# An antibody Fv against an actinomycete SnoaL-like protein

The target is a SnoaL-like protein from Actinomycetes: MNQPTHSVTDRALGAEIAYAIAAQDAEALRRVLSTPVTFRAVTPRRFWDAETAVGAVDIILGTWFGPDKQVTEMTSLATDSVGDVKKVSYRLSVELESGPSVIEQVIYYAETDGQITDLRLVCSGFRPS

The starting Fv, numbered sequentially along each chain, is: VH: QVQLVQSGGGVVQPGRSLKLSCLASGYTYKWFYLNWVKQRPGRGLEWIGRILVINDIIHYNQDFKDRFTISRDKSKNTLYLQMNSLRPEDTAVYYCARQAKKGFEDWGQGTLVTVSS VL: DIQMTQSPSTLSASVGDRVTITCKASENITRFLSWYQQKPGKAPKLLIYGASNLHTGVPSRFSGSGSGTDFTLTISSLQPDDFATYYCGQNWSSPLTFGQGTKVEVK

The two are predicted to dock like this:
């Protein structure tokens, strides 16, 4: 029996993003993003941007959490709001070729009609664990 | 290593029901889908649906949703496919498969279902 | 639904031949394409994932390429173990769909 928190009554898109990324599920992630979308992200040494759901998913699941990486655990997930701006943060354990690692991402986003239209992400990068 | 061991097939008459089982073992994390895939004799592969192991969210191919139900028993780590109102075109080998970022990475041995009068 | 179209349906080849199989998606699936090998009476097995990455244990004579809608599986020098049916499958959108298959058989 499923826990009826975010999956049944609360349609927090941030939690849906976190689960889609952890499952490395392109369709689930694409469904919560609009096209067009403003996607802007900062990783330790690089800025990333995209203007479509397809482009954003390719960055997140094609590059960051690509097929050579395995998410093994979500060790934290938190959602919040500042007025009409939504926030999600999550920490993932990820197996890399170089060994086990941890990564944390924080996202601030805006939504319209059940989809994210503006997404700003700050990433810790993969850290050895 | 991941192992998927299937059971529950057989010969049944049209209109009857059958429940297939897939016992999963050997994995250390739960962020993946378990899937059912149909292959009719001499034909290609047809996706039926999947369940996400971490939270039991289920997705169906709409062509099967009316008659086929996916479920899982967490305590036995067993995936099920309940097939109702069976028709001759349901005659096939049914595979369970583990899907992660690479696609269908591990497959069960297949279970033959034959629907005939 | 995303339709996956493979060609050819059947391919006759000899050991040592270079074999090329194509797969076309009806819409952009980026790199979310995998290739599978299936022998009679056996379950499929994964060969290539993410369009171009070799799965663990697969011989280096197998390679994949493409992105978007057009994808290719190549076997650089066909071996006796490679006579089988090959399927592409997309992991981009439900329903997950496969090509109709390409049978590689002895010439």
């Amino acid at each position: 029996m499923n826990q009826p928190t975010h999956s049944v009554t609360d349609r927090a898109l941030g939690a849906e993003i976190a689960y889609a990324i952890a499952a490395q599920d392109a369709e689930a992630l694409r469904r919560v993003l609009s096209t067009p979308v403003t996607f802007r992200a900062v990783t330790p040494r690089r800025f990333w941007d995209a203007e479509t759901a397809v482009g954003a998913v390719d960055i997140i699941l094609g590059t960051w959490f690509g097929p050579d990486k395995q998410v093994t655990e979500m060790t934290s997930l938190a959602t919040d709001s500042v007025g009409d701006v939504k926030k999600v943060s999550y920490r993932l354990s990820v197996e890399l070729e170089s060994g086990p690692s941890v990564i944390e991402q924080v996202i601030y986003y805006a939504e319209t009609d059940g989809q994210i239209t503006d997404l700003r992400l700050v990433c810790s990068g993969f850290r050895p664990s | 290593q991941v192992q998927l061991v299937q059971s529950g097939g057989g010969v049944v008459q049209p209109g009857r029901s059958l429940k297939l089982s897939c016992l999963a073992s050997g994995y250390t994390y739960k962020w993946f889908y378990l899937n059912w895939v149909k292959q009719r004799p001499g034909r290609g592969l047809e996706w039926i649906g999947r369940i996400l192991v971490i939270n039991d969210i289920i997705h169906y191919n709409q062509d099967f949703k009316d008659r086929f139900t996916i479920s899982r028993d967490k305590s036995k780590n067993t995936l099920y496919l309940q097939m109702n109102s069976l028709r001759p075109e349901d005659t096939a080998v049914y595979y369970c498969a583990r899907q992660a970022k690479k696609g269908f990475e591990d497959w069960g041995q297949g279970t033959l279902v034959t629907v005939s009068s | 639904d995303i339709q996956m179209t493979q060609s050819p349906s059947t391919l006759s080849a000899s050991v040592g031949d270079r074999v090329t199989i194509t797969c076309k998606a009806s819409e952009n699936i980026t790199r979310f394409l995998s290739w599978y090998q299936q022998k009679p009476g056996k379950a499929p097995k994964l060969l290539i994932y993410g369009a171009s990455n070799l799965h663990t244990g697969v011989p280096s004579r197998f390679s994949g390429s493409g992105s978007g809608t057009d994808f290719t599986l190549t076997i650089s020098s066909l071996q006796p173990d490679d006579f089988a049916t090959y399927y592409c499958g997309q992991n981009w959108s439900s329903p997950l769909t496969f090509g109709q298959g390409t049978k590689v058989e002895v010439k």

All structures and outcomes here are computational predictions, and none has been tested by experiment.

## Contacts of the light and heavy chain loops

The first candidate combines VL p.Arg31Lys in CDR-L1 with VL p.Ser93Ile in CDR-L3. VL Arg31 forms a salt bridge with target Asp58 and rests against Gly62, while VL Ser93 hydrogen-bonds to target Arg30. The pair comes out far behind the starting design in the prediction. The pose shifts, the lysine only grazes target Asp58, and the isoleucine meets Arg30 without a hydrogen bond. Either lost polar interaction could contribute.

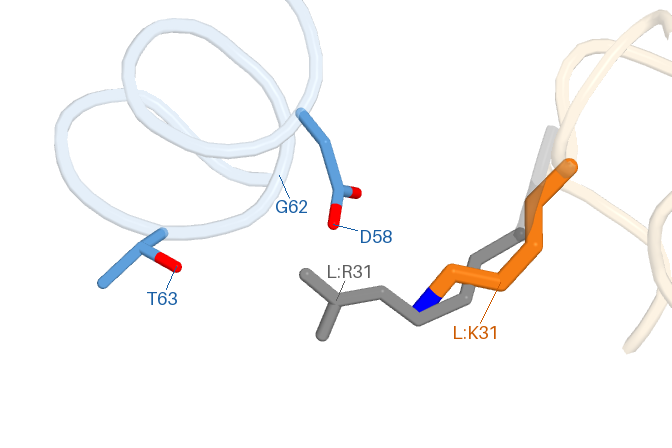
VL p.Arg31Lys is shown with the old side chain in gray, the new one in orange, and target Asp58, Gly62 and Thr63 in blue. In every panel, a dashed line is a polar contact in that particular model; the text follows the consensus of the predictions, so the two can differ.

Next come VH p.Trp31Glu and VH p.Tyr33Gln, both in CDR-H1. The tryptophan covers target Tyr19, Ala22, Ala23 and Met74, and the tyrosine hydrogen-bonds to target Asp25. Computed binding goes down sharply. The glutamate lies along the target strand at Gln70 to Thr72, and the glutamine scarcely reaches Ala23. A largely nonpolar patch is left uncovered, which probably explains part of the loss.

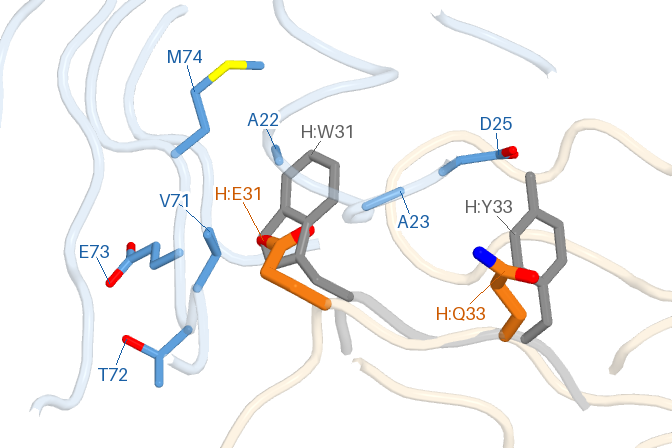
VH p.Trp31Glu and VH p.Tyr33Gln are drawn with target Ala22, Ala23, Asp25 and Val71 to Met74.

VH p.Lys101His is then paired with VL p.Phe32Val. The CDR-H3 lysine lies against target Gln24, Pro67, Lys69 and Gln70, hydrogen-bonding to the last, and the CDR-L1 phenylalanine touches target Ala26 and Leu61. The replacements are predicted to weaken binding greatly. No reliable binding arrangement emerges, so shorter reach at either position is only a possible cause.

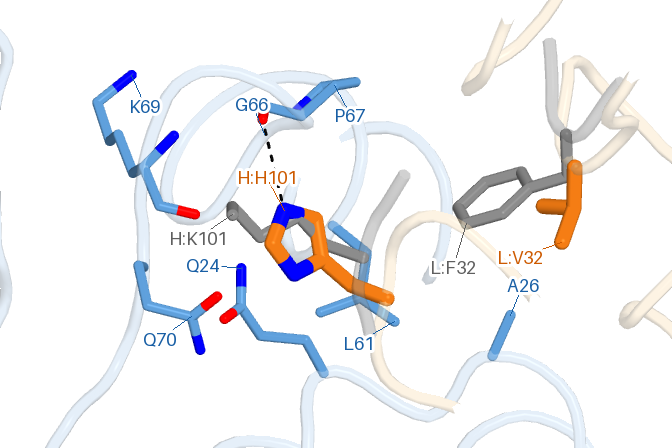
VH p.Lys101His and VL p.Phe32Val appear with target Gln24, Ala26, Leu61, Pro67 and Gln70.

Another candidate, VH p.Lys101Phe with VL p.Ser93His, replaces the same lysine and the serine bonded to target Arg30. It falls far behind in the prediction. Again the complex cannot be placed with confidence. A rigid ring may be a poor substitute for a flexible cation beside the target loop, although the two replacements are not separated here.

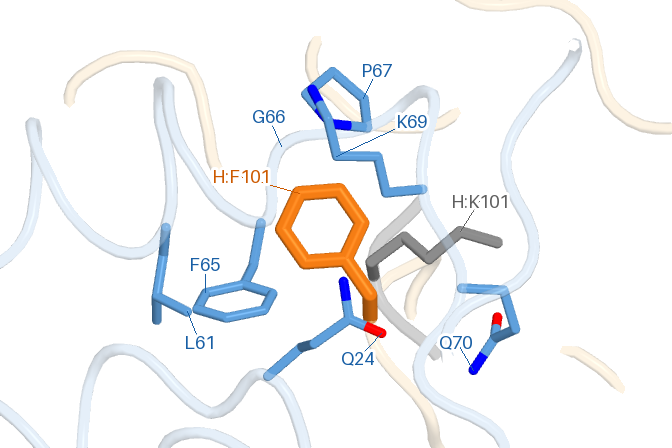
VH p.Lys101Phe is shown near target Gln24, Leu61, Phe65 to Pro67, Lys69 and Gln70.

## CDR-L3, CDR-L1 and the edge of CDR-H1

VL p.Ser94Thr alters a CDR-L3 residue whose backbone and side chain both hydrogen-bond to target Glu27. Computed binding goes up, and this candidate becomes the current lead. Threonine preserves those bonds, and its branched side chain may steady the loop. Elsewhere, VH Lys101 gains hydrogen bonds to the backbone of target Leu61 and Phe65, while VH Arg50 loses its salt bridge to Glu27, so the benefit may not be purely local.

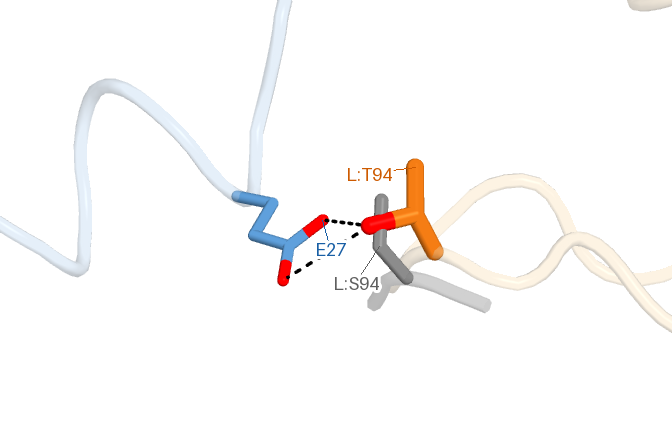
VL p.Ser94Thr is drawn beside target Glu27.

On this background, VH p.Tyr29Leu accompanies VL p.Asn28Met. The tyrosine rests on target Gln70 and Thr72, whereas the asparagine only brushes target Val54. The prediction puts the pair well behind the current lead, by a large margin. Leucine keeps the tyrosine's partners, methionine finds no lasting contact, and VH Lys101 loses its bond to target Phe65. These modest changes do not explain so large a drop.

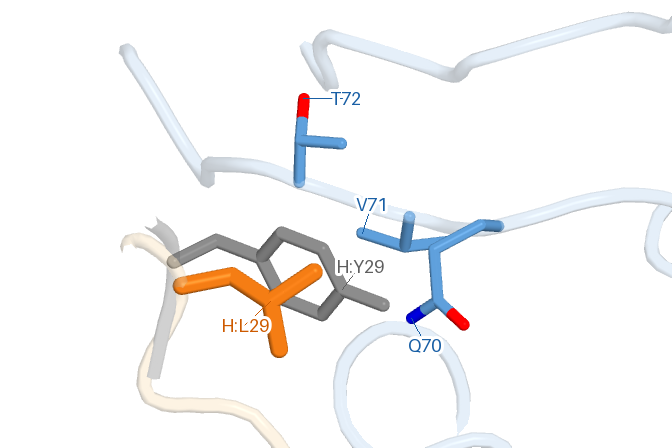
VH p.Tyr29Leu is shown with target Gln70, Val71 and Thr72.

VL p.Arg31Asn is tested alone, at a point where the arginine pairs with target Asp58, touches Gly62 and hydrogen-bonds to Thr63. The replacement is predicted to weaken binding. Asparagine makes no persistent contact, presumably because it is too short and lacks the charge to take over an engaged arginine's role.

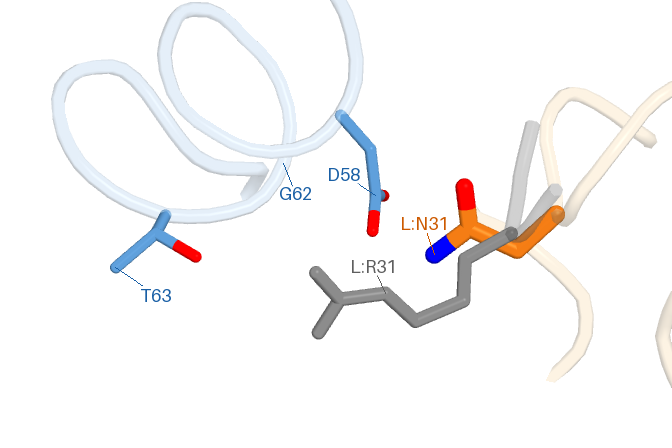
VL p.Arg31Asn appears with target Asp58, Gly62 and Thr63.

At the adjacent position, VL p.Phe32Asp replaces the ring lying against target Ala26 and Leu61. Computed binding goes down steeply. Aspartate hardly reaches target Ala26 and leaves Leu61 altogether, and the neighbouring VL Arg31 loses contact with Gly62. This single replacement suggests that the surface needs hydrophobic bulk, since a small carboxylate neither covers it nor finds a polar partner.

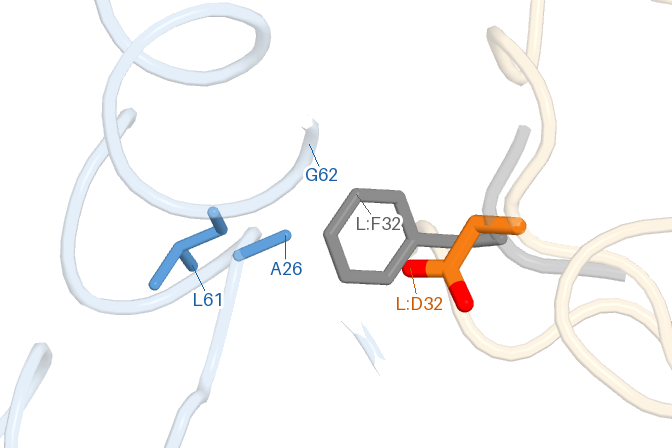
VL p.Phe32Asp is drawn with target Ala26, Leu61 and Gly62.

## CDR-H3 and the surrounding loops

VH p.Lys101Arg is combined with VL p.Leu33Phe. The lysine now touches target Gln24, Gly66 and Pro67 and bonds to the backbone of Leu61 and Phe65; the CDR-L1 leucine has no stable target contact. This candidate comes out ahead in the prediction and takes over as the current lead. Arginine stays against target Gln24 and Pro67 without those backbone bonds, and the phenylalanine remains off the interface. VH Trp31 gains target Glu73, while VL Arg31 releases Asp58 and Gly62. Arginine's retained length and charge may suit the loop, or the phenylalanine may act indirectly, but neither can be credited alone.

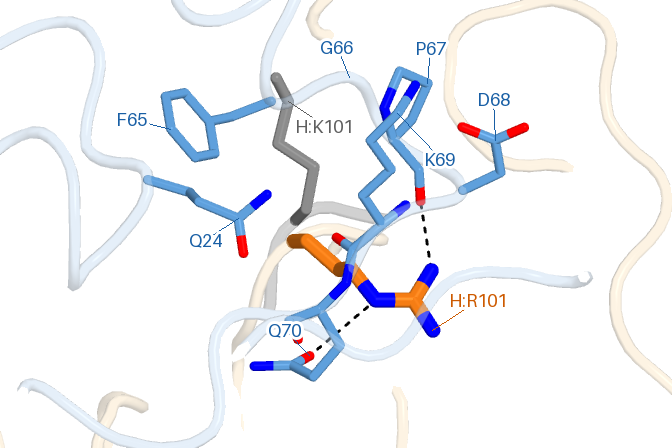
VH p.Lys101Arg is shown with target Gln24 and Phe65 to Gln70.

The following candidate carries VH p.Trp31Asp and VH p.Arg50Thr. The tryptophan spans target Tyr19, Ala22, Ala23, Val71, Glu73 and Met74, and the CDR-H2 arginine forms a salt bridge with target Asp25. Together the replacements are predicted to weaken binding severely. No dependable pose is obtained, plausibly because a broad packing surface and a charge pair are removed at once.

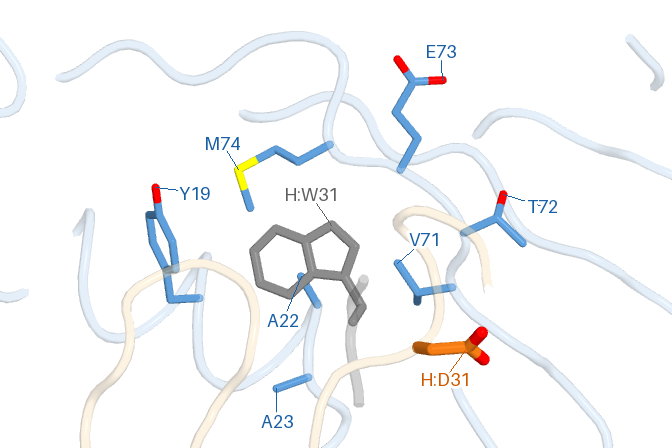
VH p.Trp31Asp, with the variant laid onto the earlier design's pose, is shown against target Tyr19, Ala22, Ala23 and Val71 to Met74.

VH p.Tyr29Ser and VL p.Ser93His replace residues that contact target Gln70 and Thr72, and target Arg30, respectively. Computed binding is essentially unchanged, and the current lead is retained. The new serine touches target Thr72 and hydrogen-bonds to the backbone of Val71, while the histidine keeps a bond to Arg30 and adds contact with Glu27. Both positions appear to accept other polar residues, unless opposing effects cancel. This also makes VH p.Lys101Phe the likelier source of the earlier loss involving this histidine.

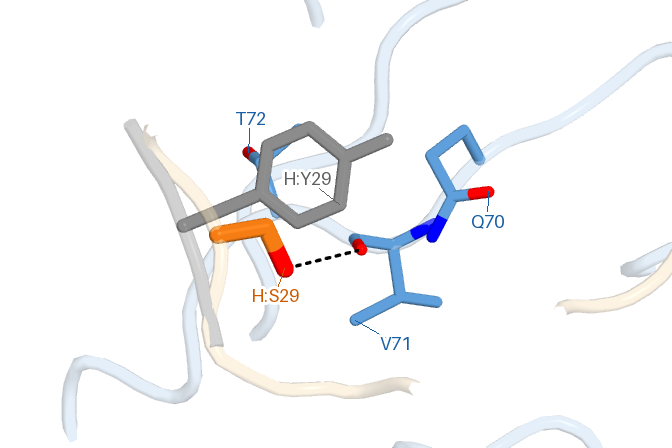
VH p.Tyr29Ser is drawn with target Gln70, Val71 and Thr72.

VL p.Arg31Lys returns, now with the reversion VL p.Thr94Ser. The arginine has no lasting contact in the current lead, whereas the threonine both hydrogen-bonds to and lies against target Glu27. In the prediction, the candidate comes out behind. Lysine is likewise unengaged, and serine keeps the hydrogen bonds but loses the packing. That agrees with the earlier advantage of threonine, though the lysine may also contribute.

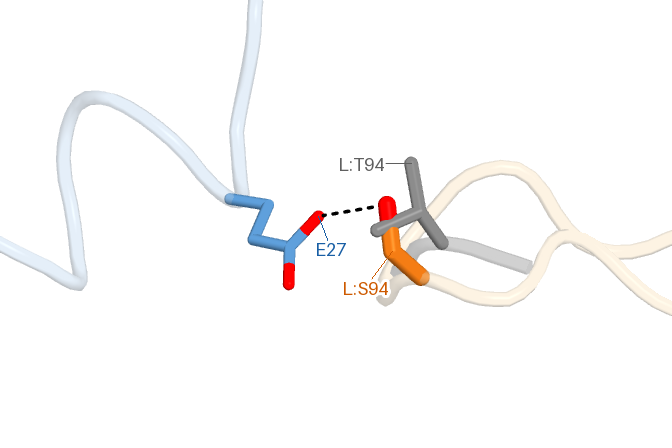
VL p.Thr94Ser appears beside target Glu27.

## The VH surface around target Ala23 and Asp25

VH p.Trp31Arg and VH p.Tyr33Met replace the tryptophan bridging the target's helix and strand and the tyrosine bonded to target Asp25. Computed binding goes down a long way. Arginine hydrogen-bonds to the backbone of target Val71 and Thr72 but leaves the helix, and methionine has no steady partner. VH Arg50 also loses target Asp25, and VH Leu52 loses Ala23. The new bonds, even with VL Arg31 regaining target Asp58, seem not to compensate for the lost aromatic packing.

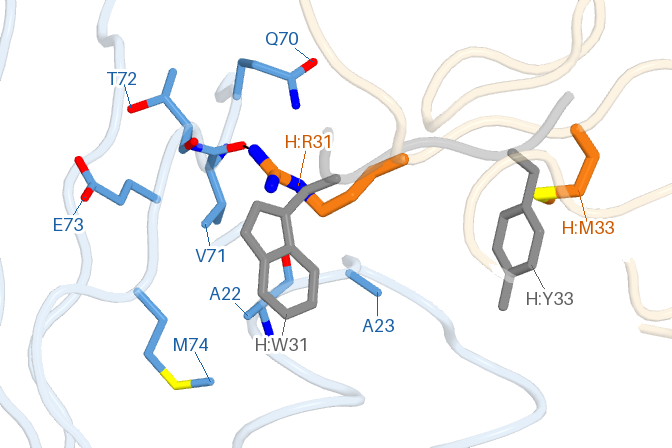
VH p.Trp31Arg and VH p.Tyr33Met are shown with target Ala22, Ala23 and Gln70 to Met74.

VH p.Tyr33Phe removes the hydroxyl from the residue bonded to target Asp25, and VL p.Arg31Asn replaces the currently unengaged arginine. The pair is predicted to strengthen binding and becomes the current lead. Phenylalanine only skims target Ala23 and Asp25, and asparagine lightly meets Gly62 and Pro67, so the contacts do not explain the gain. The tyrosine's hydrogen bond is evidently dispensable here. Asparagine, unfavourable earlier, may now be tolerated because there is no salt bridge left for it to break.

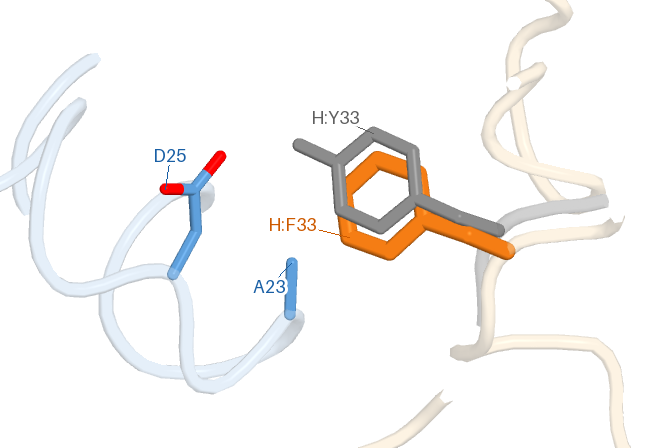
VH p.Tyr33Phe is drawn with target Ala23 and Asp25.

Within CDR-H2, VH p.Arg50Phe and VH p.Ile57Val replace the salt-bridge partner of target Asp25 and an isoleucine touching target Val8. This candidate comes out far behind in the prediction. The Fv adopts a different pose, with the phenylalanine against target Phe47 and the valine just reaching Val122. Loss of the charge pair may be what releases the original arrangement, although the valine is not tested separately.

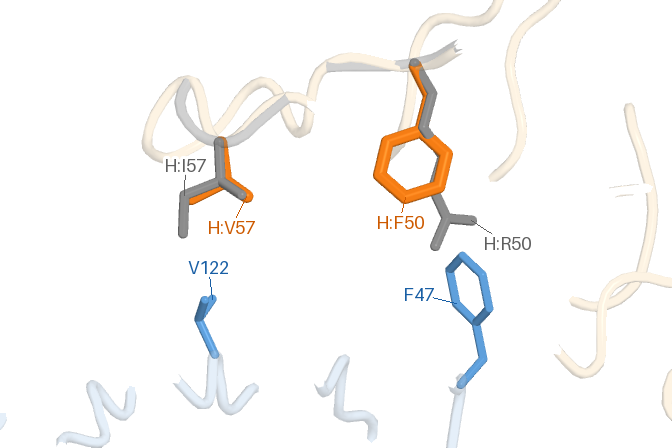
VH p.Ile57Val and VH p.Arg50Phe, with the old binder laid onto the new pose, are shown with target Phe47 and Val122.

VH p.Trp31Asp is also tried with VH p.Arg101Val. The tryptophan covers its helix and strand patch, and the arginine touches target Gln24, Gly66 and Pro67 and bonds to the backbone of Leu61. A large weakening of binding is predicted. Aspartate contacts only target Val71 and Thr72; valine touches Gln24, Pro67 and Gln70, with a backbone bond to the last, but cannot reach Leu61. Both replacements probably sacrifice useful reach and surface.

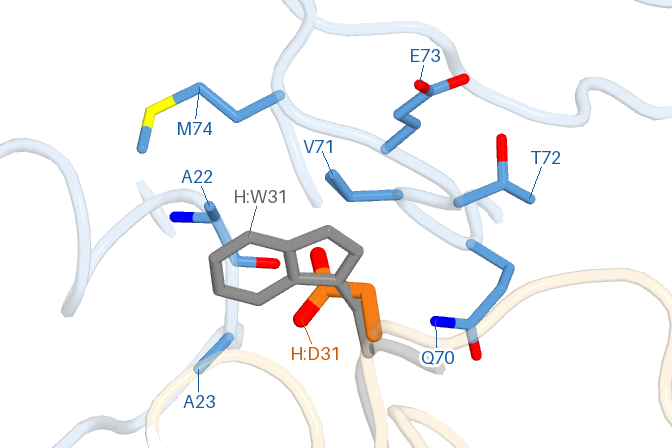
VH p.Trp31Asp appears with target Ala22, Ala23 and Gln70 to Met74.

## The interface as a whole

The best design carries VH p.Tyr33Phe and p.Lys101Arg with VL p.Arg31Asn, p.Leu33Phe and p.Ser94Thr. It comes out far ahead of the start in the prediction, with a confidently modelled interface.

Its sequence is: VH: QVQLVQSGGGVVQPGRSLKLSCLASGYTYKWFFLNWVKQRPGRGLEWIGRILVINDIIHYNQDFKDRFTISRDKSKNTLYLQMNSLRPEDTAVYYCARQARKGFEDWGQGTLVTVSS VL: DIQMTQSPSTLSASVGDRVTITCKASENITNFFSWYQQKPGKAPKLLIYGASNLHTGVPSRFSGSGSGTDFTLTISSLQPDDFATYYCGQNWSTPLTFGQGTKVEVK

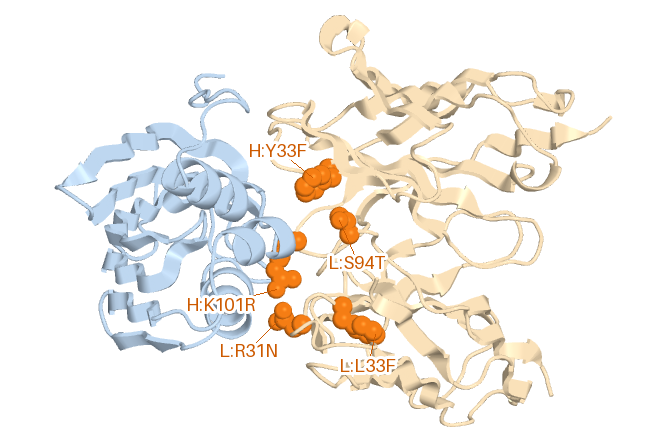
The final complex is shown with the target in pale blue, the binder in pale orange and the side chains that differ from the start as orange spheres.

The predictions favour large aromatic residues on the target's nonpolar patches: VH Trp31 over target Tyr19, Ala22, Ala23 and Met74, and VL Phe32 over target Ala26 and Leu61. VL Trp92, which is never varied, covers target Ala26, Arg30, Val54 and Val57. Around these, the favoured residues are arginine at VH 50 for target Asp25, a long cation at VH 101 beside target Gln24 and Pro67, threonine at VL 94 for target Glu27, and a hydrogen-bonding side chain at VL 93 for target Arg30. VH 33 accepts either aromatic residue tried, while arginine at VL 31 seems valuable only when it engages target Asp58.

The predictions argue against charged residues at VH 31, small ones at VL 32, and uncharged ones at VH 50 or VH 101. Of these, only aspartate at VL 32 is tested in isolation, so the other cautions rest on paired replacements.